Client: What surface of the target does this antibody Fv cover?

Consultant: Mostly strands and neighbouring loops, with mixed charged and hydrophobic side chains, on a RelE/ParE family toxin from a Streptosporangiales type II toxin-antitoxin system. All structures and binding verdicts here are predictions, untested by experiment.

Client: The target sequence is: MSDEEAGLWPVVPSEIVSDTLADPKASPEVFSAVAALTVEICENPWLVGSDHLGEDPDWREIIIPKGYGIAEYRINRADHNVILTRIVLF

The starting binder is: VH: QVQLLESGGGLVQPGRSLRLSCAASGFTFSNYDMHWVRQPPGKGLEWVSGSNPNGDRKVYADSVKGRFTISRDSAKNSLHLQMNSLRVEDTALYYCAKDIEGEEPPSNVRVTFDIWGQGTMVTVSS VL: AIRMTQSPSSLSASVGDRVTITCRASQSVYPLLNWYQQKPGKAPNLLIYAADNLESGVPSRFSGSGSGTDFTLTISSLQPEDFATYYCQQGLSYPVTFGGGTKVEIK

In silico complex, binder last:
Amino acid sequence: MSDEEAGLWPVVPSEIVSDTLADPKASPEVFSAVAALTVEICENPWLVGSDHLGEDPDWREIIIPKGYGIAEYRINRADHNVILTRIVLF
Amino acid sequence: QVQLLESGGGLVQPGRSLRLSCAASGFTFSNYDMHWVRQPPGKGLEWVSGSNPNGDRKVYADSVKGRFTISRDSAKNSLHLQMNSLRVEDTALYYCAKDIEGEEPPSNVRVTFDIWGQGTMVTVSS
Amino acid sequence: AIRMTQSPSSLSASVGDRVTITCRASQSVYPLLNWYQQKPGKAPNLLIYAADNLESGVPSRFSGSGSGTDFTLTISSLQPEDFATYYCQQGLSYPVTFGGGTKVEIK
Repeated sequence: MSDEEAGLWPVVPSEIVSDTLADPKASPEVFSAVAALTVEICENPWLVGSDHLGEDPDWREIIIPKGYGIAEYRINRADHNVILTRIVLF
Repeated sequence: QVQLLESGGGLVQPGRSLRLSCAASGFTFSNYDMHWVRQPPGKGLEWVSGSNPNGDRKVYADSVKGRFTISRDSAKNSLHLQMNSLRVEDTALYYCAKDIEGEEPPSNVRVTFDIWGQGTMVTVSS
Repeated sequence: AIRMTQSPSSLSASVGDRVTITCRASQSVYPLLNWYQQKPGKAPNLLIYAADNLESGVPSRFSGSGSGTDFTLTISSLQPEDFATYYCQQGLSYPVTFGGGTKVEIK
């Protein structure tokens, strides 16, 4: 059963997000918080706690769980996935 | 040297349009978010609009939504602001600003304007 | 939108004085708070980013501090070239917002 058939939205990190999370400075707690966020997005990208950016409601920003930072993501309807485009860690 | 040079300002009547341009040089334009920030005479700074490097994430202040359109031309290293239905309260010096954030930002930076142009003046008056 | 309130709106000081300018946000923006200096007839210049990081080329007499909603820009010993207007700006979320500015004048 594909993620699309289950109503899920696979979350794909950008190259810069992947690099940030692979950096040893990103603690296990931060990694875990980002992982939890990706599960929430995967289930419903239009999260109640997210704000859309600009006129396109498919660009979103949201605080990373436990306040570790802020994330920006783009909902890609064409491919039925989500691109995690940026994270900023506090 | 890193430079931003704005142009296209002028005196116009309410309801008219203007198009501002910002020529960028001395840095890899396509790597950075770019913004317009305005300053009414004798007043403070007000953010107007921003665009990501690809130009597909465009954000606007509520006061200009539906009237202003930000765009960028990576081939010409230029940022633009199309201003329609101009109002007296749009009167300001309009700055082009480079963000440190973009394709490869430091991990602890967001919406931080490290390079500014000299500004171009827009006066909307009857 | 996140409201940014600066105080004082203006102050007069002598060369050599310690100057403190405050910025309060309507919600926590820490650490994403920037400070700019603007001299008359000139564009703003970035002084401090992410609350307490000095931009390259900025004199060490400038410092930033703060947490949560409350931030401070300090000039430890005011110099003649420091007479300017100072703005805080939050970078946490769109729409981007600035404080109202603090004009520092010579006494």

Consultant: Numbering is sequential along each chain. HC and LC mark the binder's heavy and light chains, and unmarked residues are the target's. Each round modifies the template, the best design so far.

Client: How do you rate the substitution HC E101→D?

Consultant: Most likely neutral for predicted binding, so the template stays. In CDR-H3, the shorter acid keeps the salt bridge to R86 but stops packing against it and sits near the like-charged E72. HC P105 and HC P106 pick up contacts with R86, while HC D33 loses its bridge there.

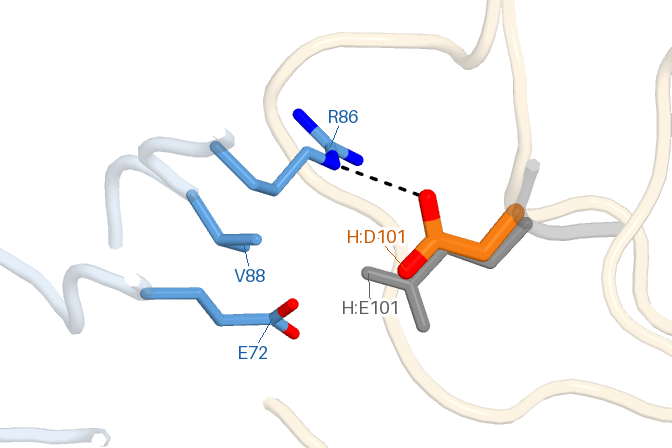
HC E101→D with the old side chain gray, the new one orange, and target E72, R86 and V88 blue. These views use one predicted model apiece and draw its polar contacts as dashes; the text follows the consensus of the predictions, so the two can differ.

Client: Is HC R110→T a gain or a loss?

Consultant: A large predicted loss. This CDR-H3 arginine bridges to E61 and E72 while lying against I70 and V88. Threonine has neither the charge nor the reach, which probably explains why the variant has no reliable placement.

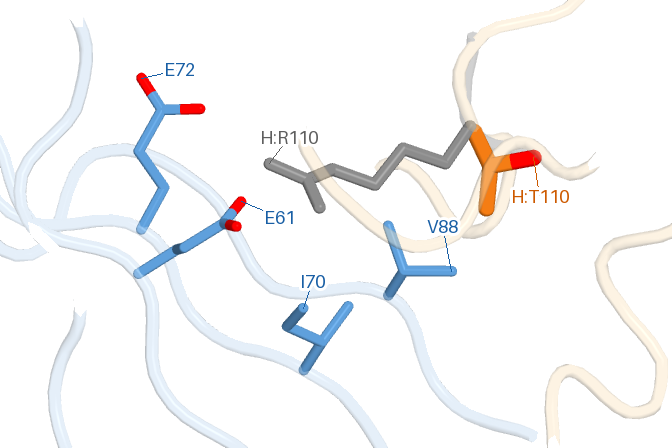
HC R110→T overlaid on the template's pose, with target E61, I70, E72 and V88.

Client: Does HC E101→T diminish binding?

Consultant: No, predicted binding is about level, and the template stays. Threonine gives up the salt bridge and only grazes R86, suggesting that this particular bridge is dispensable.

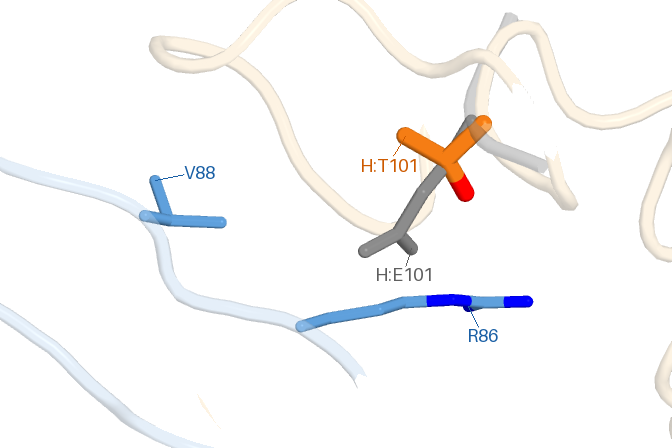
HC E101→T with target R86 and V88.

Client: Is HC P53→E an improvement on the template?

Consultant: No, it is modelled as roughly equal and is set aside. The CDR-H2 proline hardly reaches R86, whereas glutamate forms a salt bridge. R86 already pairs with HC D33 and HC E101, so another acid may add little.

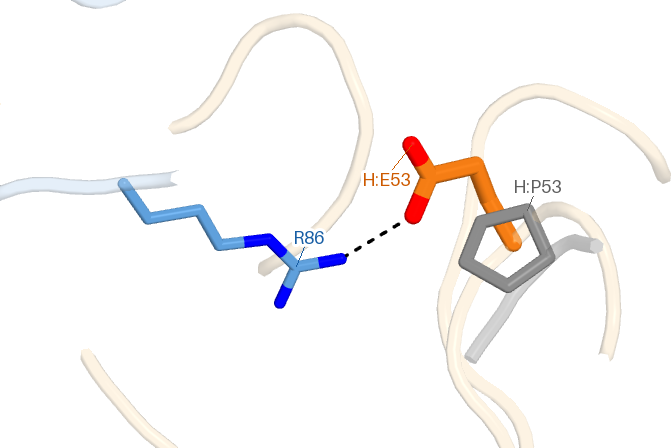
HC P53→E with target R86.

Client: Does HC D33→T make the binder stick better?

Consultant: No, predicted binding is far worse. The CDR-H1 aspartate pairs with R86, and with neutral threonine the binder finds no dependable pose. This acid appears to matter much more than HC E101.

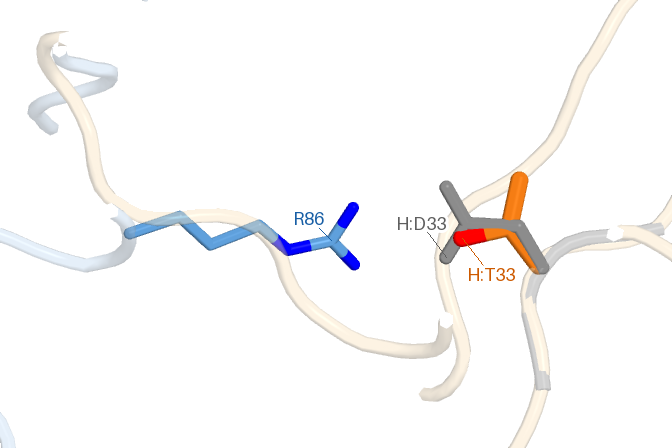
HC D33→T overlaid on the template's pose, with target R86.

Client: How do you rate LC L92→T?

Consultant: Very harmful, by the prediction. The CDR-L3 leucine rests against I70 and F90. Shorter, more polar threonine probably covers that hydrophobic patch poorly, and the variant's placement is uncertain.

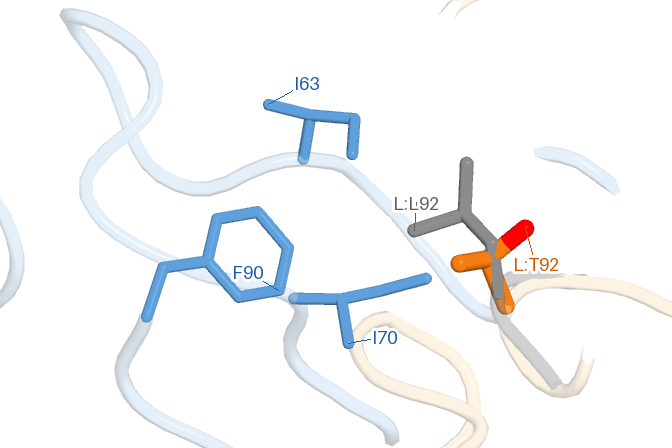
LC L92→T overlaid on the template's pose, with target I63, I70 and F90.

Client: And LC L92→R, gain or loss?

Consultant: A predicted gain, and it becomes the template. Arginine keeps the I70 contact and trades F90 for I63, its long stem plausibly standing in for leucine. Elsewhere, HC K58 and HC Y60 engage E55 while HC V59 leaves L53, so the benefit may not be purely local.

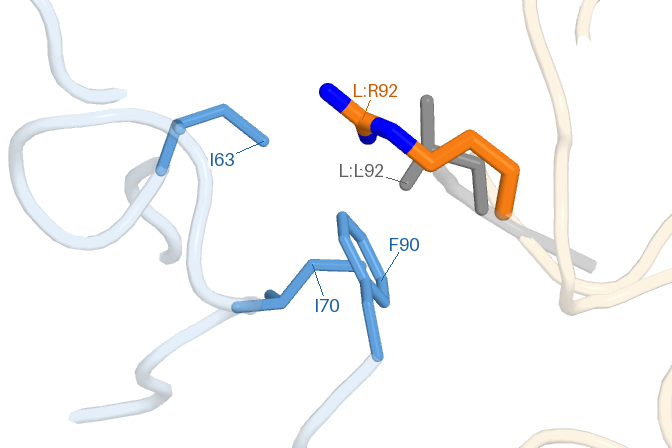
LC L92→R with target I63, I70 and F90.

Client: Is binding diminished by HC D33→H?

Consultant: Yes, greatly, in the prediction. Histidine removes the acid facing R86, and no convincing pose remains. Since threonine also fails, the negative charge is probably what counts.

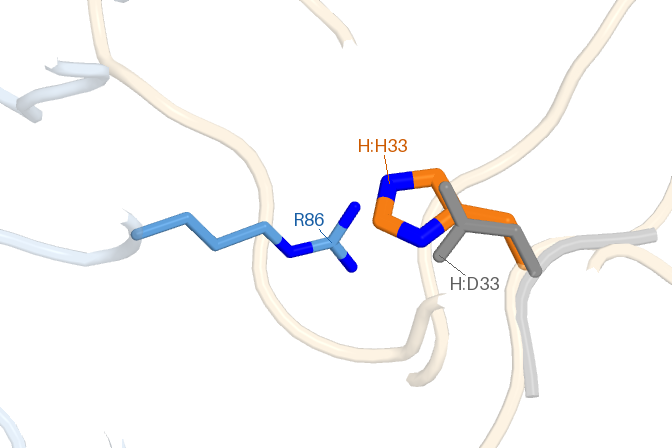
HC D33→H overlaid on the template's pose, with target R86.

Client: Does LC P31→I improve on the template?

Consultant: Yes, it is a computed improvement and is carried forward. Either residue contacts F90 from CDR-L1, but now LC Y30 also settles against I63 and F90, and HC D56 against W59, while LC L32 leaves V88. Replacing the rigid proline may let the loop fit better.

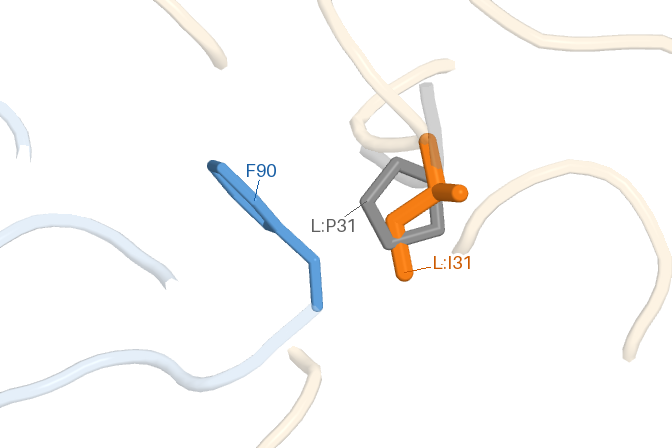
LC P31→I with target F90.

Client: Does HC N108→Q tighten the hold?

Consultant: No, modelled binding is much worse. The CDR-H3 asparagine only brushes V88 and L89, and glutamine makes no consistent contact. The backbone hydrogen bond from HC K58 to E55 also disappears, but these changes hardly explain so large a drop.

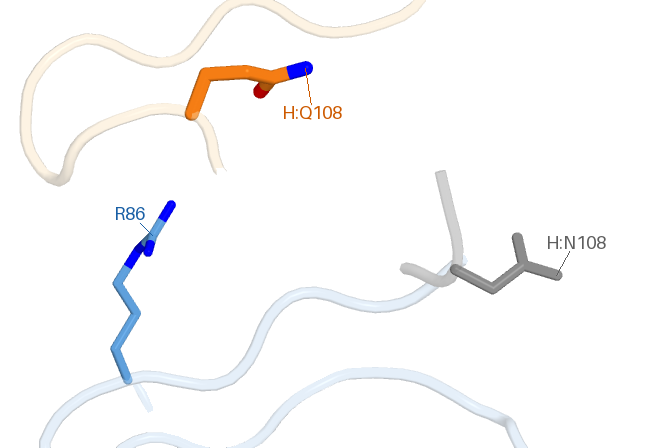
HC N108→Q with target R86, the template overlaid on the variant's pose.

Client: What is your rating of HC R57→F?

Consultant: Beneficial, by the prediction, and it joins the template. The CDR-H2 arginine lies against L53 and W59 but brings positive charge near R86. Phenylalanine keeps that packing, adds G54 and presumably relieves the repulsion. At E55, a backbone hydrogen bond from HC Y60 replaces that from HC K58, and HC K65 gains a salt bridge.

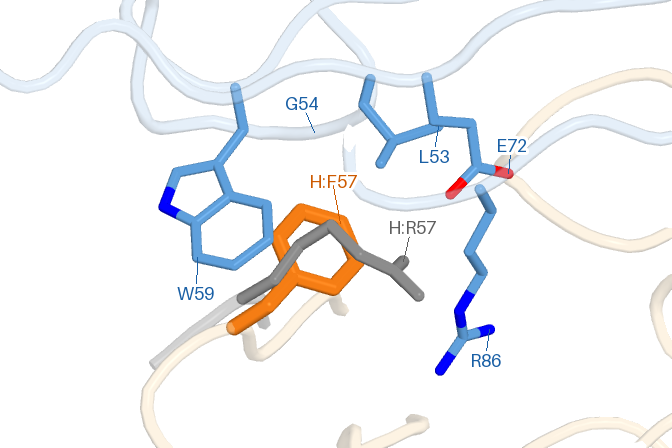
HC R57→F with target L53, G54, W59, E72 and R86.

Client: Does LC R92→G come out as a gain or a loss?

Consultant: A heavy predicted loss. In the current template, this arginine bridges to E61 as well as touching I70. Glycine has no side chain for either job and may loosen the loop, and the binder has no settled placement.

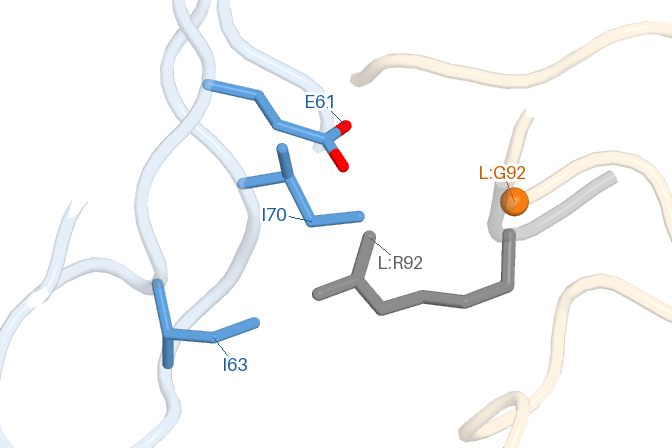
LC R92→G overlaid on the template's pose, with target E61, I63 and I70.

Client: Does LC Y30→N weaken binding?

Consultant: Yes, expected binding falls sharply. The CDR-L1 tyrosine lies against I63 and F90. Small, polar asparagine probably cannot replace that broad hydrophobic contact, and no trustworthy pose emerges.

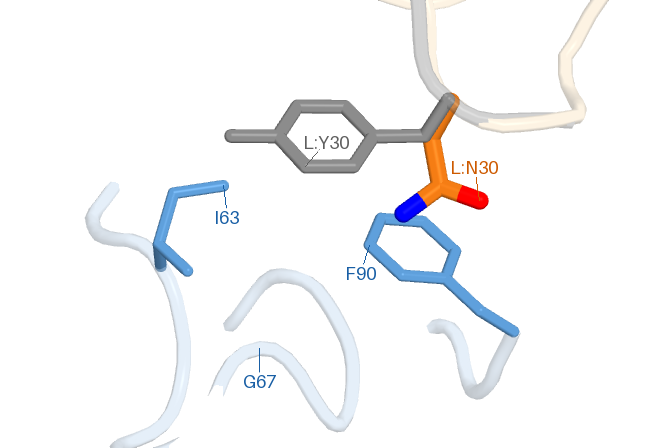
LC Y30→N overlaid on the template's pose, with target I63, G67 and F90.

Client: Is HC D56→N a step up from the template?

Consultant: No, the two are predicted to be roughly equal, so aspartate stays. Acid and amide both rest against W59 from CDR-H2, suggesting that this contact needs no charge.

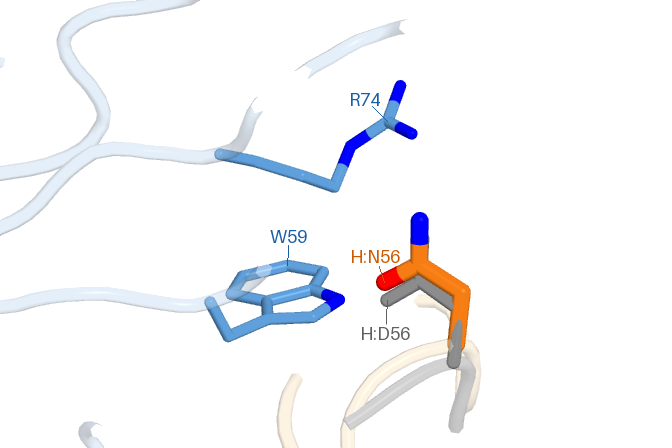
HC D56→N with target W59 and R74.

Client: Does the binder stick better with LC Y30→F?

Consultant: No, computed binding is far worse, with no reliable pose. Phenylalanine retains the ring and lacks only the hydroxyl. That group may matter, but tyrosine's packing against I63 and F90 does not explain why.

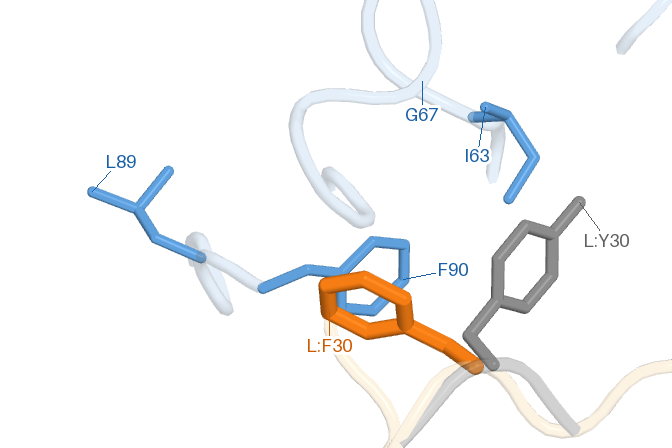
LC Y30→F overlaid on the template's pose, with target I63, G67, L89 and F90.

Client: How would you rate HC E101→Y?

Consultant: Most likely neutral in the prediction, and it is not kept. Tyrosine loses the salt bridge but still leans on R86, reaches I16 and removes a negative charge near E72. These effects may cancel.

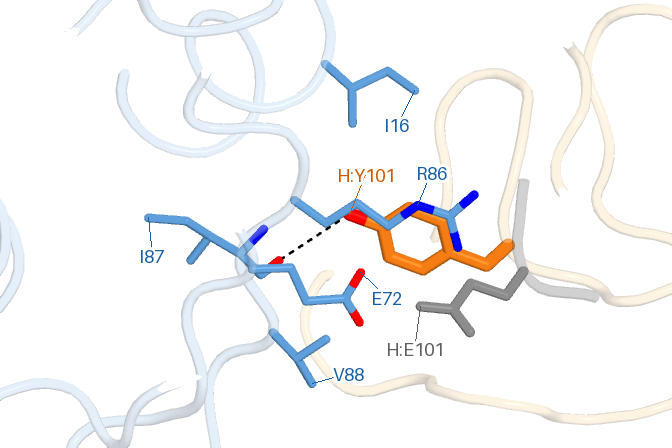
HC E101→Y with target I16, E72, R86, I87 and V88.

Client: Is LC R92→N a gain or a loss?

Consultant: A large modelled loss, leaving the pose uncertain. Asparagine cannot form arginine's salt bridge to E61 and is probably too short and polar to cover I70.

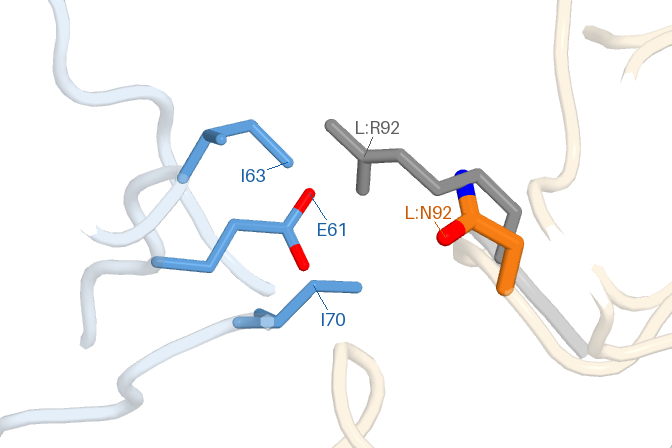
LC R92→N overlaid on the template's pose, with target E61, I63 and I70.

Client: Which design is best overall?

Consultant: LC L92→R + LC P31→I + HC R57→F, which has a confidently modelled interface and is predicted to bind far better than the start. Its sequence is: VH: QVQLLESGGGLVQPGRSLRLSCAASGFTFSNYDMHWVRQPPGKGLEWVSGSNPNGDFKVYADSVKGRFTISRDSAKNSLHLQMNSLRVEDTALYYCAKDIEGEEPPSNVRVTFDIWGQGTMVTVSS VL: AIRMTQSPSSLSASVGDRVTITCRASQSVYILLNWYQQKPGKAPNLLIYAADNLESGVPSRFSGSGSGTDFTLTISSLQPEDFATYYCQQGRSYPVTFGGGTKVEIK

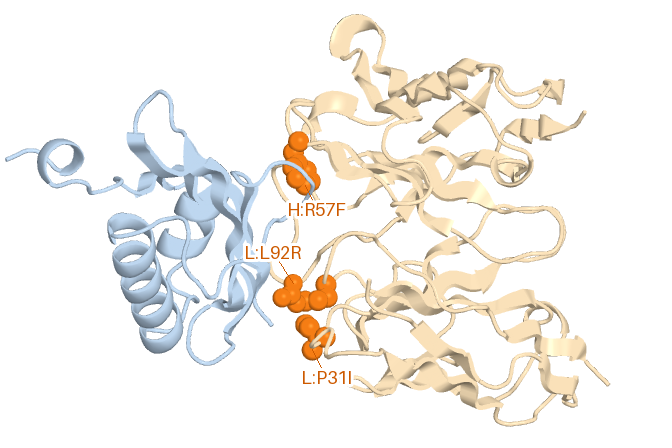
The whole final complex, with the target pale blue, the binder pale orange and the substituted side chains as orange spheres.

Client: What does this target want from a binder?

Consultant: The predictions favor charged anchors beside hydrophobic packing. The anchors are HC D33 against R86, and HC R110 against E61 and E72. The patch of I63, I70 and F90 prefers tyrosine specifically at LC 30, isoleucine over proline at LC 31, and a side chain with substantial hydrocarbon at LC 92, where arginine beats leucine and can also reach E61. Over L53 and W59, a neutral aromatic at HC 57 does better than a positive charge.

HC 53, HC 56 and HC 101 tolerate the substitutions tried, without gain. The predictions argue against neutralizing either anchor, lengthening HC N108 to glutamine, replacing LC Y30 even with phenylalanine, or putting glycine or a small polar residue at LC 92.